# Nanobody substitutions at the surface of AAC3-I

The nanobody covered a surface of the bacterial enzyme AAC3-I where loops rich in acidic residues meet aromatic and aliphatic side chains from helices and strands. All structures and outcomes described here were computed from models of the interface, not measured.

Target sequence: MGQNMEIDNFLKIERLAENDLPKFIQLIRLFEAVFEMKNFSIPDSEHLQKLLNQNNFYVFVALLENKIVGGLTSYVLEQYYSEKPLAYIYDLAVDTNWQRQGIGKKLITATNQFYTEKGFEEVFVQADKVDDYALDFYRSTKPTAEEQVVHFYYTLKN

Starting nanobody: QVQLVESGGGLVQAGDSLRLSCAASGRNFSDSIMGWFRQALGKEREFVAVIGRSDRTRYYTDSVKGRFTISRDNAKNTVYLQMNSLKPEDTAVYYCARRPALASHRLYRLLRSAYWGQGTQVTVSS

Here is the predicted structure of the unmutated complex.
Amino acid sequence: MGQNMEIDNFLKIERLAENDLPKFIQLIRLFEAVFEMKNFSIPDSEHLQKLLNQNNFYVFVALLENKIVGGLTSYVLEQYYSEKPLAYIYDLAVDTNWQRQGIGKKLITATNQFYTEKGFEEVFVQADKVDDYALDFYRSTKPTAEEQVVHFYYTLKN
Amino acid sequence: QVQLVESGGGLVQAGDSLRLSCAASGRNFSDSIMGWFRQALGKEREFVAVIGRSDRTRYYTDSVKGRFTISRDNAKNTVYLQMNSLKPEDTAVYYCARRPALASHRLYRLLRSAYWGQGTQVTVSS
Repeated sequence: MGQNMEIDNFLKIERLAENDLPKFIQLIRLFEAVFEMKNFSIPDSEHLQKLLNQNNFYVFVALLENKIVGGLTSYVLEQYYSEKPLAYIYDLAVDTNWQRQGIGKKLITATNQFYTEKGFEEVFVQADKVDDYALDFYRSTKPTAEEQVVHFYYTLKN
Repeated sequence: QVQLVESGGGLVQAGDSLRLSCAASGRNFSDSIMGWFRQALGKEREFVAVIGRSDRTRYYTDSVKGRFTISRDNAKNTVYLQMNSLKPEDTAVYYCARRPALASHRLYRLLRSAYWGQGTQVTVSS
């Protein structure tokens, strides 16, 4: 009942900077737990730092008392049909103990605002059609539209 | 932590019915997407059916539509596959699969990211 008021007072949404590698690692570990990743080995710190240094990858986190309780990652897609880029939300998770309390919506709002201020054309995200939790969540954030597509992938020998 | 145990397989004749069960251990069953896959001898594992967290979202491969029904009982941590009008082509080892409802973009592919059971053999003779 009063938990949403308490969260709003202490919750911070933050876009990670180049010097925020520890927070990025915390978010990756949160993703590992929420997504129940099997046999996951986190990449080298140098690789993760390279991602944070690039101008085409942005990370947003939700913090409660300096603890990462949610976040999302996004990639920039430069277009050849427009000078305005697209942003692709790649992963989004909220700690299972803190779900359904508006944290995911605040992450989406902050992400959309950032890309609007940078002059982007669109922010988009994909969800599995059987994933009714994710579908309910994204629909609740009032996207402009949703479309069905087929995801094809090719496993490469490496 | 997550263990899946399939049961209910057996030898039946064409036209018969079988009901497979998959008992899941661990917390968070109600937050999981559950599915059934099958693997015939000499073939790759193929998708049969999937059910979302609630029983409102269900999808089937075309060859089983109208004959198979996936369902779940969150109180018993169990997912079921009711298989009616069985055909010899349905002969396979049937595997239960589980993944969390939210998944990484890379991990929404059940074949690569799901937890799997040991399988239960279904053999349909003509």

## 1. A103L

Ala103, in the binder's CDR3 loop, grazed target Phe35 and Asp131. Given A103L, the binder was predicted to bind about as well as before, so the starting design was kept. Leucine reached a hydrophobic target pocket of Leu92, Tyr133, Ala134, Phe137 and Tyr138 and formed a backbone hydrogen bond with Leu92. Why these contacts brought no gain was unclear.

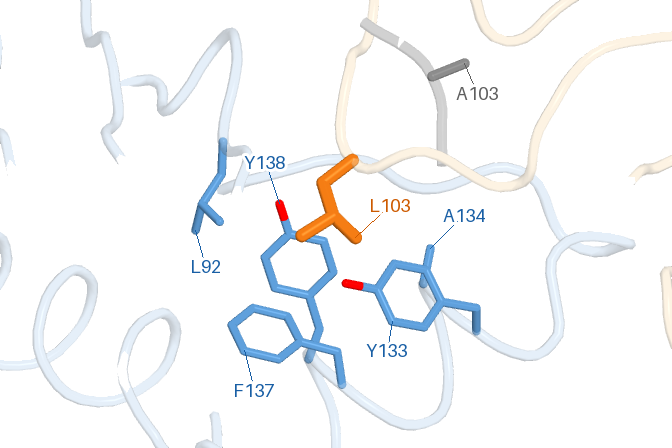
A103L, with the old side chain (gray) overlaid on the new (orange) beside target Leu92, Tyr133, Ala134, Phe137 and Tyr138 (blue). The close-ups each come from a single predicted structure, whose polar contacts are dashed; only those that persist from model to model count as bonds in the text.

## 2. P100R/Y108H

In CDR3, Pro100 rested on target Phe35 and Glu36, while Tyr108 contacted and hydrogen-bonded to target His151. Versus the best design so far, P100R/Y108H was predicted to be the weaker binder and was dropped. It could not be placed reliably on the target. Losing either proline's rigidity or tyrosine's reach may have been responsible.

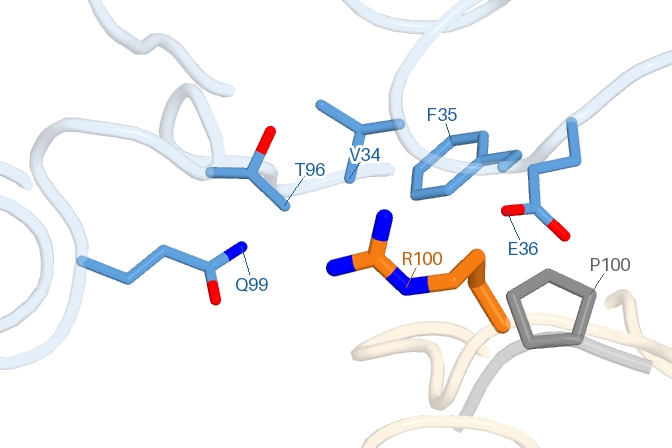
P100R near target Phe35, Glu36 and Thr96.

## 3. R98T/R106L

CDR3 Arg98 formed a salt bridge with target Glu36, and binder Arg106 brushed target Tyr90. Swapped into the best design so far, R98T/R106L impaired predicted binding and was discarded. No dependable pose emerged. Removing positive charge beside an acidic surface was a plausible cause, though neither substitution was isolated.

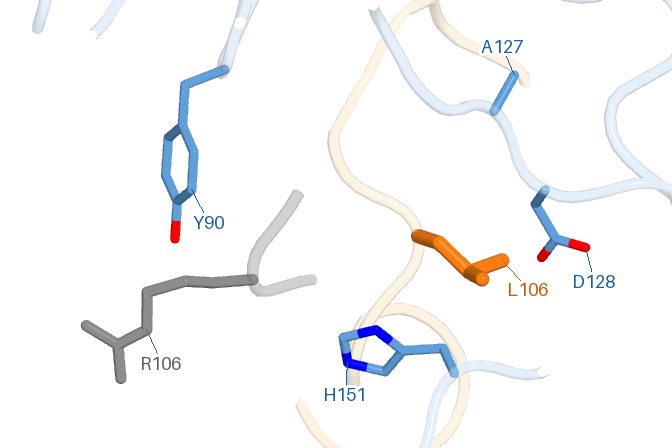
R106L overlaid on the earlier pose, with target Tyr90, Asp128 and His151.

## 4. L102M

CDR3 Leu102 lay against target Tyr133 and Ala134. The computed outcome of L102M was positive for binding, and it was carried forward. Methionine kept both contacts and added a backbone hydrogen bond to target Asp131, although binder Ser54 lost its backbone bond to target Asp132. The flexible, unbranched side chain may have let the loop settle more comfortably.

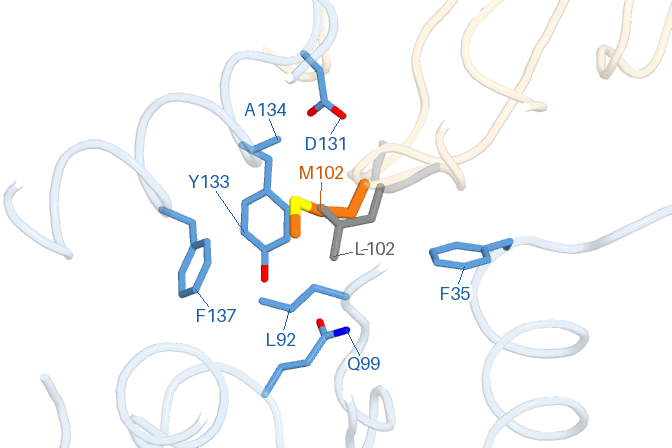
L102M among target Leu92, Asp131, Tyr133 and Ala134.

## 5. V50I

CDR2 Val50 touched target Val130. With V50I, the binder was expected to bind about equally well, so valine stayed. Isoleucine met the same residue, suggesting that its extra carbon found nothing useful to cover.

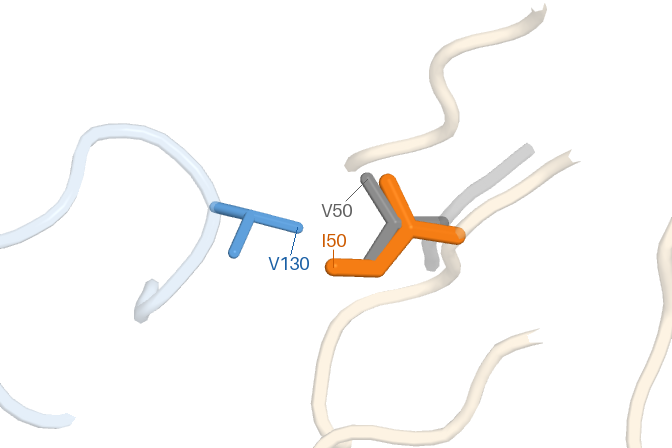
V50I beside target Val130.

## 6. T57H/S104G

CDR2 Thr57 contacted target Val130, while CDR3 Ser104 lay against target Phe35 and hydrogen-bonded to Asp91. T57H/S104G was modelled as weaker than the best design so far and was set aside. Histidine added contact with target Asp132, but glycine only grazed Asp91. Lost serine contacts, a looser loop or histidine's bulk could each have contributed.

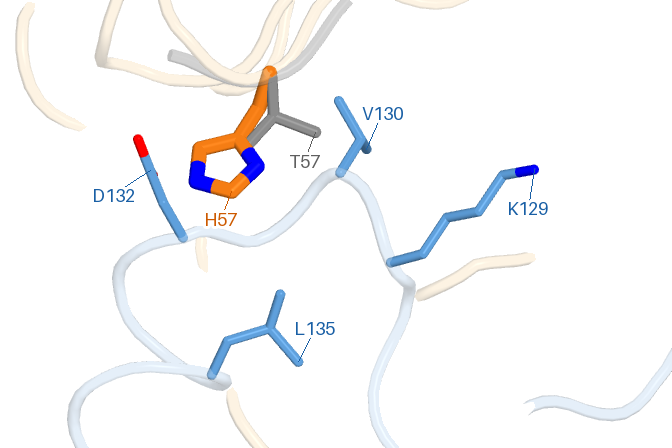
T57H near target Lys129, Val130 and Asp132.

## 7. A103R

Binder Ala103 still made only glancing contact with target Phe35 and Asp131. Introducing A103R weakened predicted binding, and alanine was retained. Arginine merely brushed Phe35 and found no salt bridge, so its bulk and charge probably suited these hydrophobic surroundings poorly.

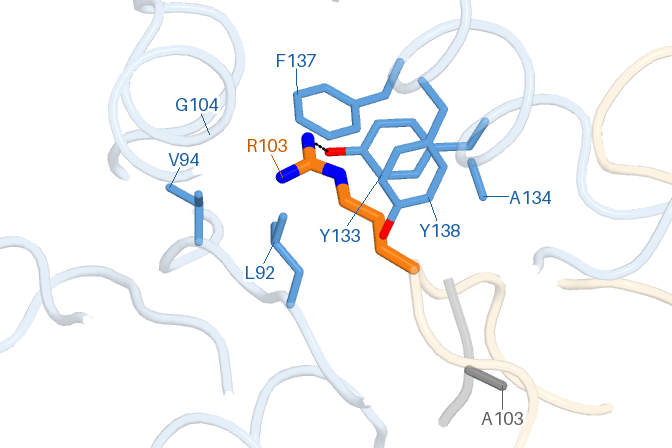
A103R, old binder overlaid on the new pose, with target Leu92, Phe137 and Tyr138.

## 8. T57N/L107A

Binder Thr57 touched target Val130, and CDR3 Leu107 touched target Met37. The computed outcome of T57N/L107A was essentially flat, and neither substitution was kept. Asparagine held Val130 and hydrogen-bonded to target Asp132, whereas alanine made no lasting contact. A polar gain may have offset a hydrophobic loss.

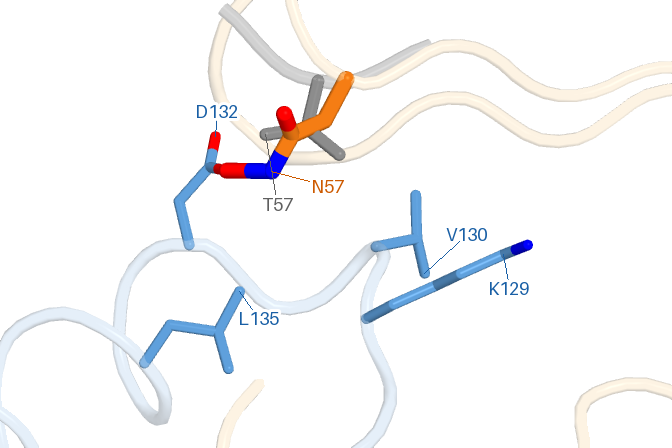
T57N beside target Val130 and Asp132.

## 9. R112N

CDR3 Arg112 had no persistent contact with the target. Given R112N, the binder was predicted to bind better, and the substitution joined L102M.

Asparagine had no stable partner either, so the effect was probably indirect, perhaps through loop shape. Binder Asp31 gained a salt bridge with target Arg100, and binder Ser54 and Thr57 gained hydrogen bonds to target Asp132. Meanwhile, binder Ser104 lost its bond to target Asp91, and binder His105 left target Tyr88 and Tyr90.

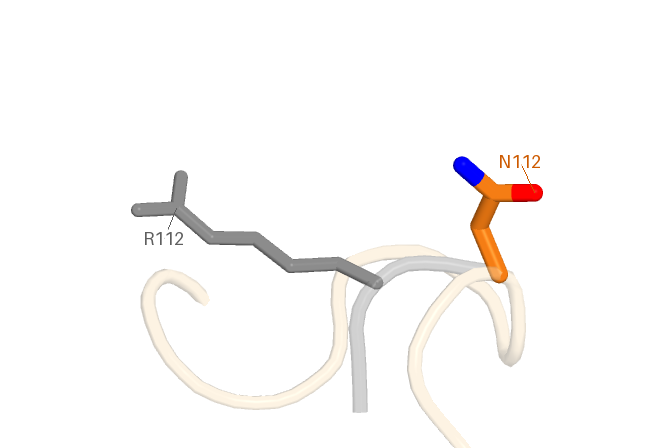
R112N, old binder overlaid on the new pose, with no target residue near enough to draw.

## 10. M102F

Binder Met102 now occupied the target pocket of Leu92, Tyr133, Ala134, Phe137 and Tyr138, with a backbone hydrogen bond to Asp131. Versus the best design so far, M102F was predicted to be a comparable binder, and methionine stayed. Phenylalanine preserved all these contacts except Tyr138. The pocket apparently accepted an aromatic ring without rewarding it.

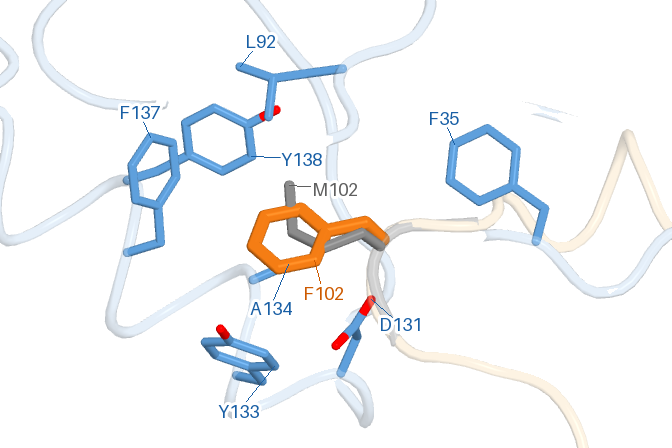
M102F among target Leu92, Tyr133, Phe137 and Tyr138.

## 11. A103N

Binder Ala103 by now sat against target Phe35. Swapping in A103N sharply impaired modelled binding, and it was rejected. Asparagine instead contacted and hydrogen-bonded to target Tyr138, while CDR2 salt bridges rearranged and binder Thr57 lost its bond to target Asp132. The new bond probably did not repay the cost of placing a polar amide among hydrophobic groups.

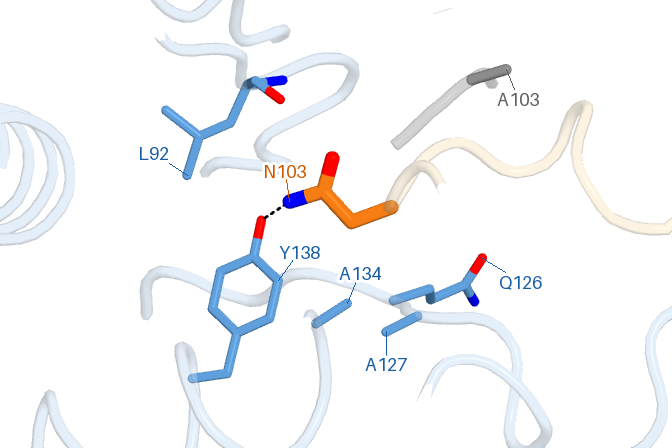
A103N, old binder overlaid on the new pose, with target Leu92, Ala134 and Tyr138.

## 12. T57S/H105P

Binder Thr57 touched target Val130 and hydrogen-bonded to Asp132, while CDR3 His105 hydrogen-bonded to target Asp128. The computed effect of T57S/H105P on binding was positive, and both were carried forward.

Serine preserved threonine's contacts, and proline only skimmed Asp128. Binder Arg27 gained a hydrogen bond to target Thr96, and binder Ser113 met target Lys38. Proline may have stiffened CDR3 in a useful shape, but neither substitution could be credited alone.

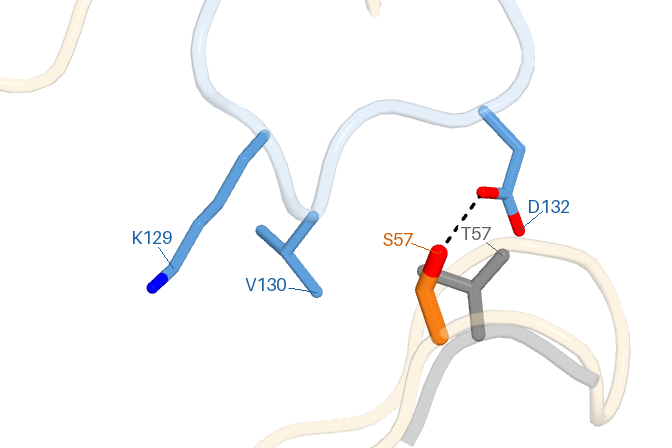
T57S beside target Lys129, Val130 and Asp132.

## 13. A103R

In the updated binder, Ala103 still rested on target Phe35. Given A103R, this design was expected to bind far worse, and the substitution was dropped. Arginine reached target Leu92 and hydrogen-bonded to Tyr138, but the binder shifted, and CDR1 lost contacts with target Thr96, Arg100 and Tyr133. Accommodating the long, charged side chain likely displaced it.

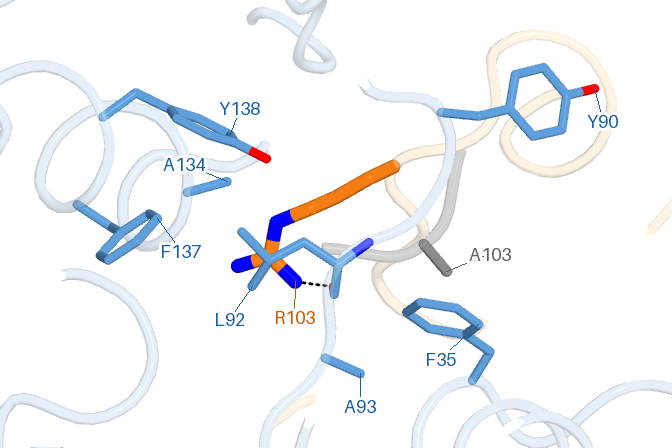
A103R among target Phe35, Leu92 and Tyr138.

## 14. R53E

CDR2 Arg53 contacted target Asp132 and Tyr133 and formed a salt bridge with Asp136, but lay near the target's similarly charged Arg100. R53E was predicted to roughly equal the best design so far and was not kept. Glutamate hydrogen-bonded to the backbone of target Asp132 and Tyr133, yet lost the salt bridge and approached acidic Asp131 and Asp132. It seemingly traded one repulsion for another.

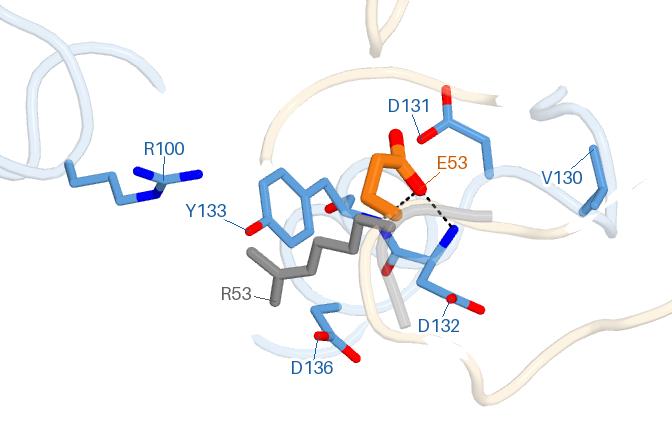
R53E near target Arg100, Asp131, Asp132 and Asp136.

## 15. R53S/R106L

Binder Arg53 retained its contacts with target Asp132, Tyr133 and Asp136. Binder Arg106 now lay against target Tyr90, hydrogen-bonded to it and formed a salt bridge with Asp91. Swapped in together, R53S/R106L reduced predicted binding and were discarded.

Serine made a backbone hydrogen bond to target Asp132, and leucine moved to target Tyr88, Gln126 and His151. Losing either or both salt bridges could explain the decline.

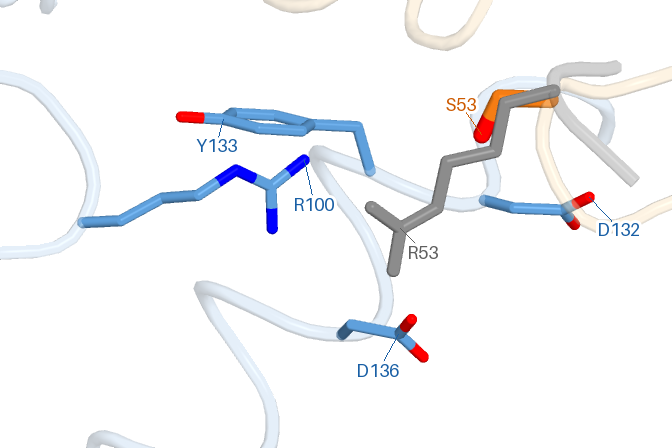
R53S near target Arg100, Asp132, Tyr133 and Asp136.

## 16. A101P/R106L

CDR3 Ala101 touched target Tyr133, while binder Arg106 engaged target Tyr90 and Asp91. The computed outcome of A101P/R106L was negative for binding, and neither was kept. Proline maintained the Tyr133 contact, and leucine met target Tyr88, Tyr90 and His151 without arginine's polar bonds. That loss was a likely cause, although strain from proline could not be excluded.

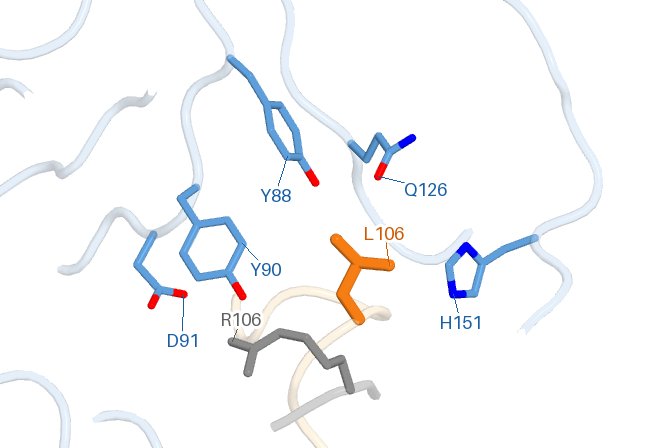
R106L among target Tyr88, Tyr90, Asp91 and His151.

## The best design

The best design overall carried T57S/L102M/H105P/R112N. It was predicted to bind far better than the starting nanobody, with moderate confidence in the modelled interface.

Final sequence: QVQLVESGGGLVQAGDSLRLSCAASGRNFSDSIMGWFRQALGKEREFVAVIGRSDRSRYYTDSVKGRFTISRDNAKNTVYLQMNSLKPEDTAVYYCARRPAMASPRLYRLLNSAYWGQGTQVTVSS

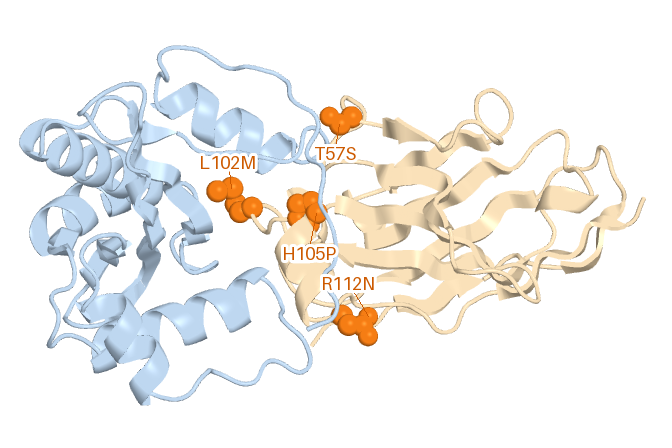
The final complex, with the target pale blue, the binder pale orange and the substituted side chains as orange spheres.

## What the target wants from a binder

The predictions favored a hydrophobic CDR3 anchor surrounded by charged and polar contacts. Binder position 102 suited methionine, or about equally phenylalanine, in the target pocket around Leu92 and Tyr133. Position 103 favored a nonpolar residue: alanine sufficed and leucine was tolerated in the starting design, whereas arginine and asparagine were the clearest choices to avoid.

Binder Arg98, Arg99 and Arg106 paired with target Glu36, Asp128 and Asp91, respectively. Every variant lacking Arg106 was predicted to be weaker, though each carried a second substitution. In CDR2, valine was enough at position 50 to cover target Val130, and small polar side chains at 54 and 57 bonded to target Asp132.

The predictions also favored binder Asn112, and Pro105 together with Ser57, suggesting that loop shape mattered alongside direct contact. Extra contacts alone did not reliably improve predicted binding.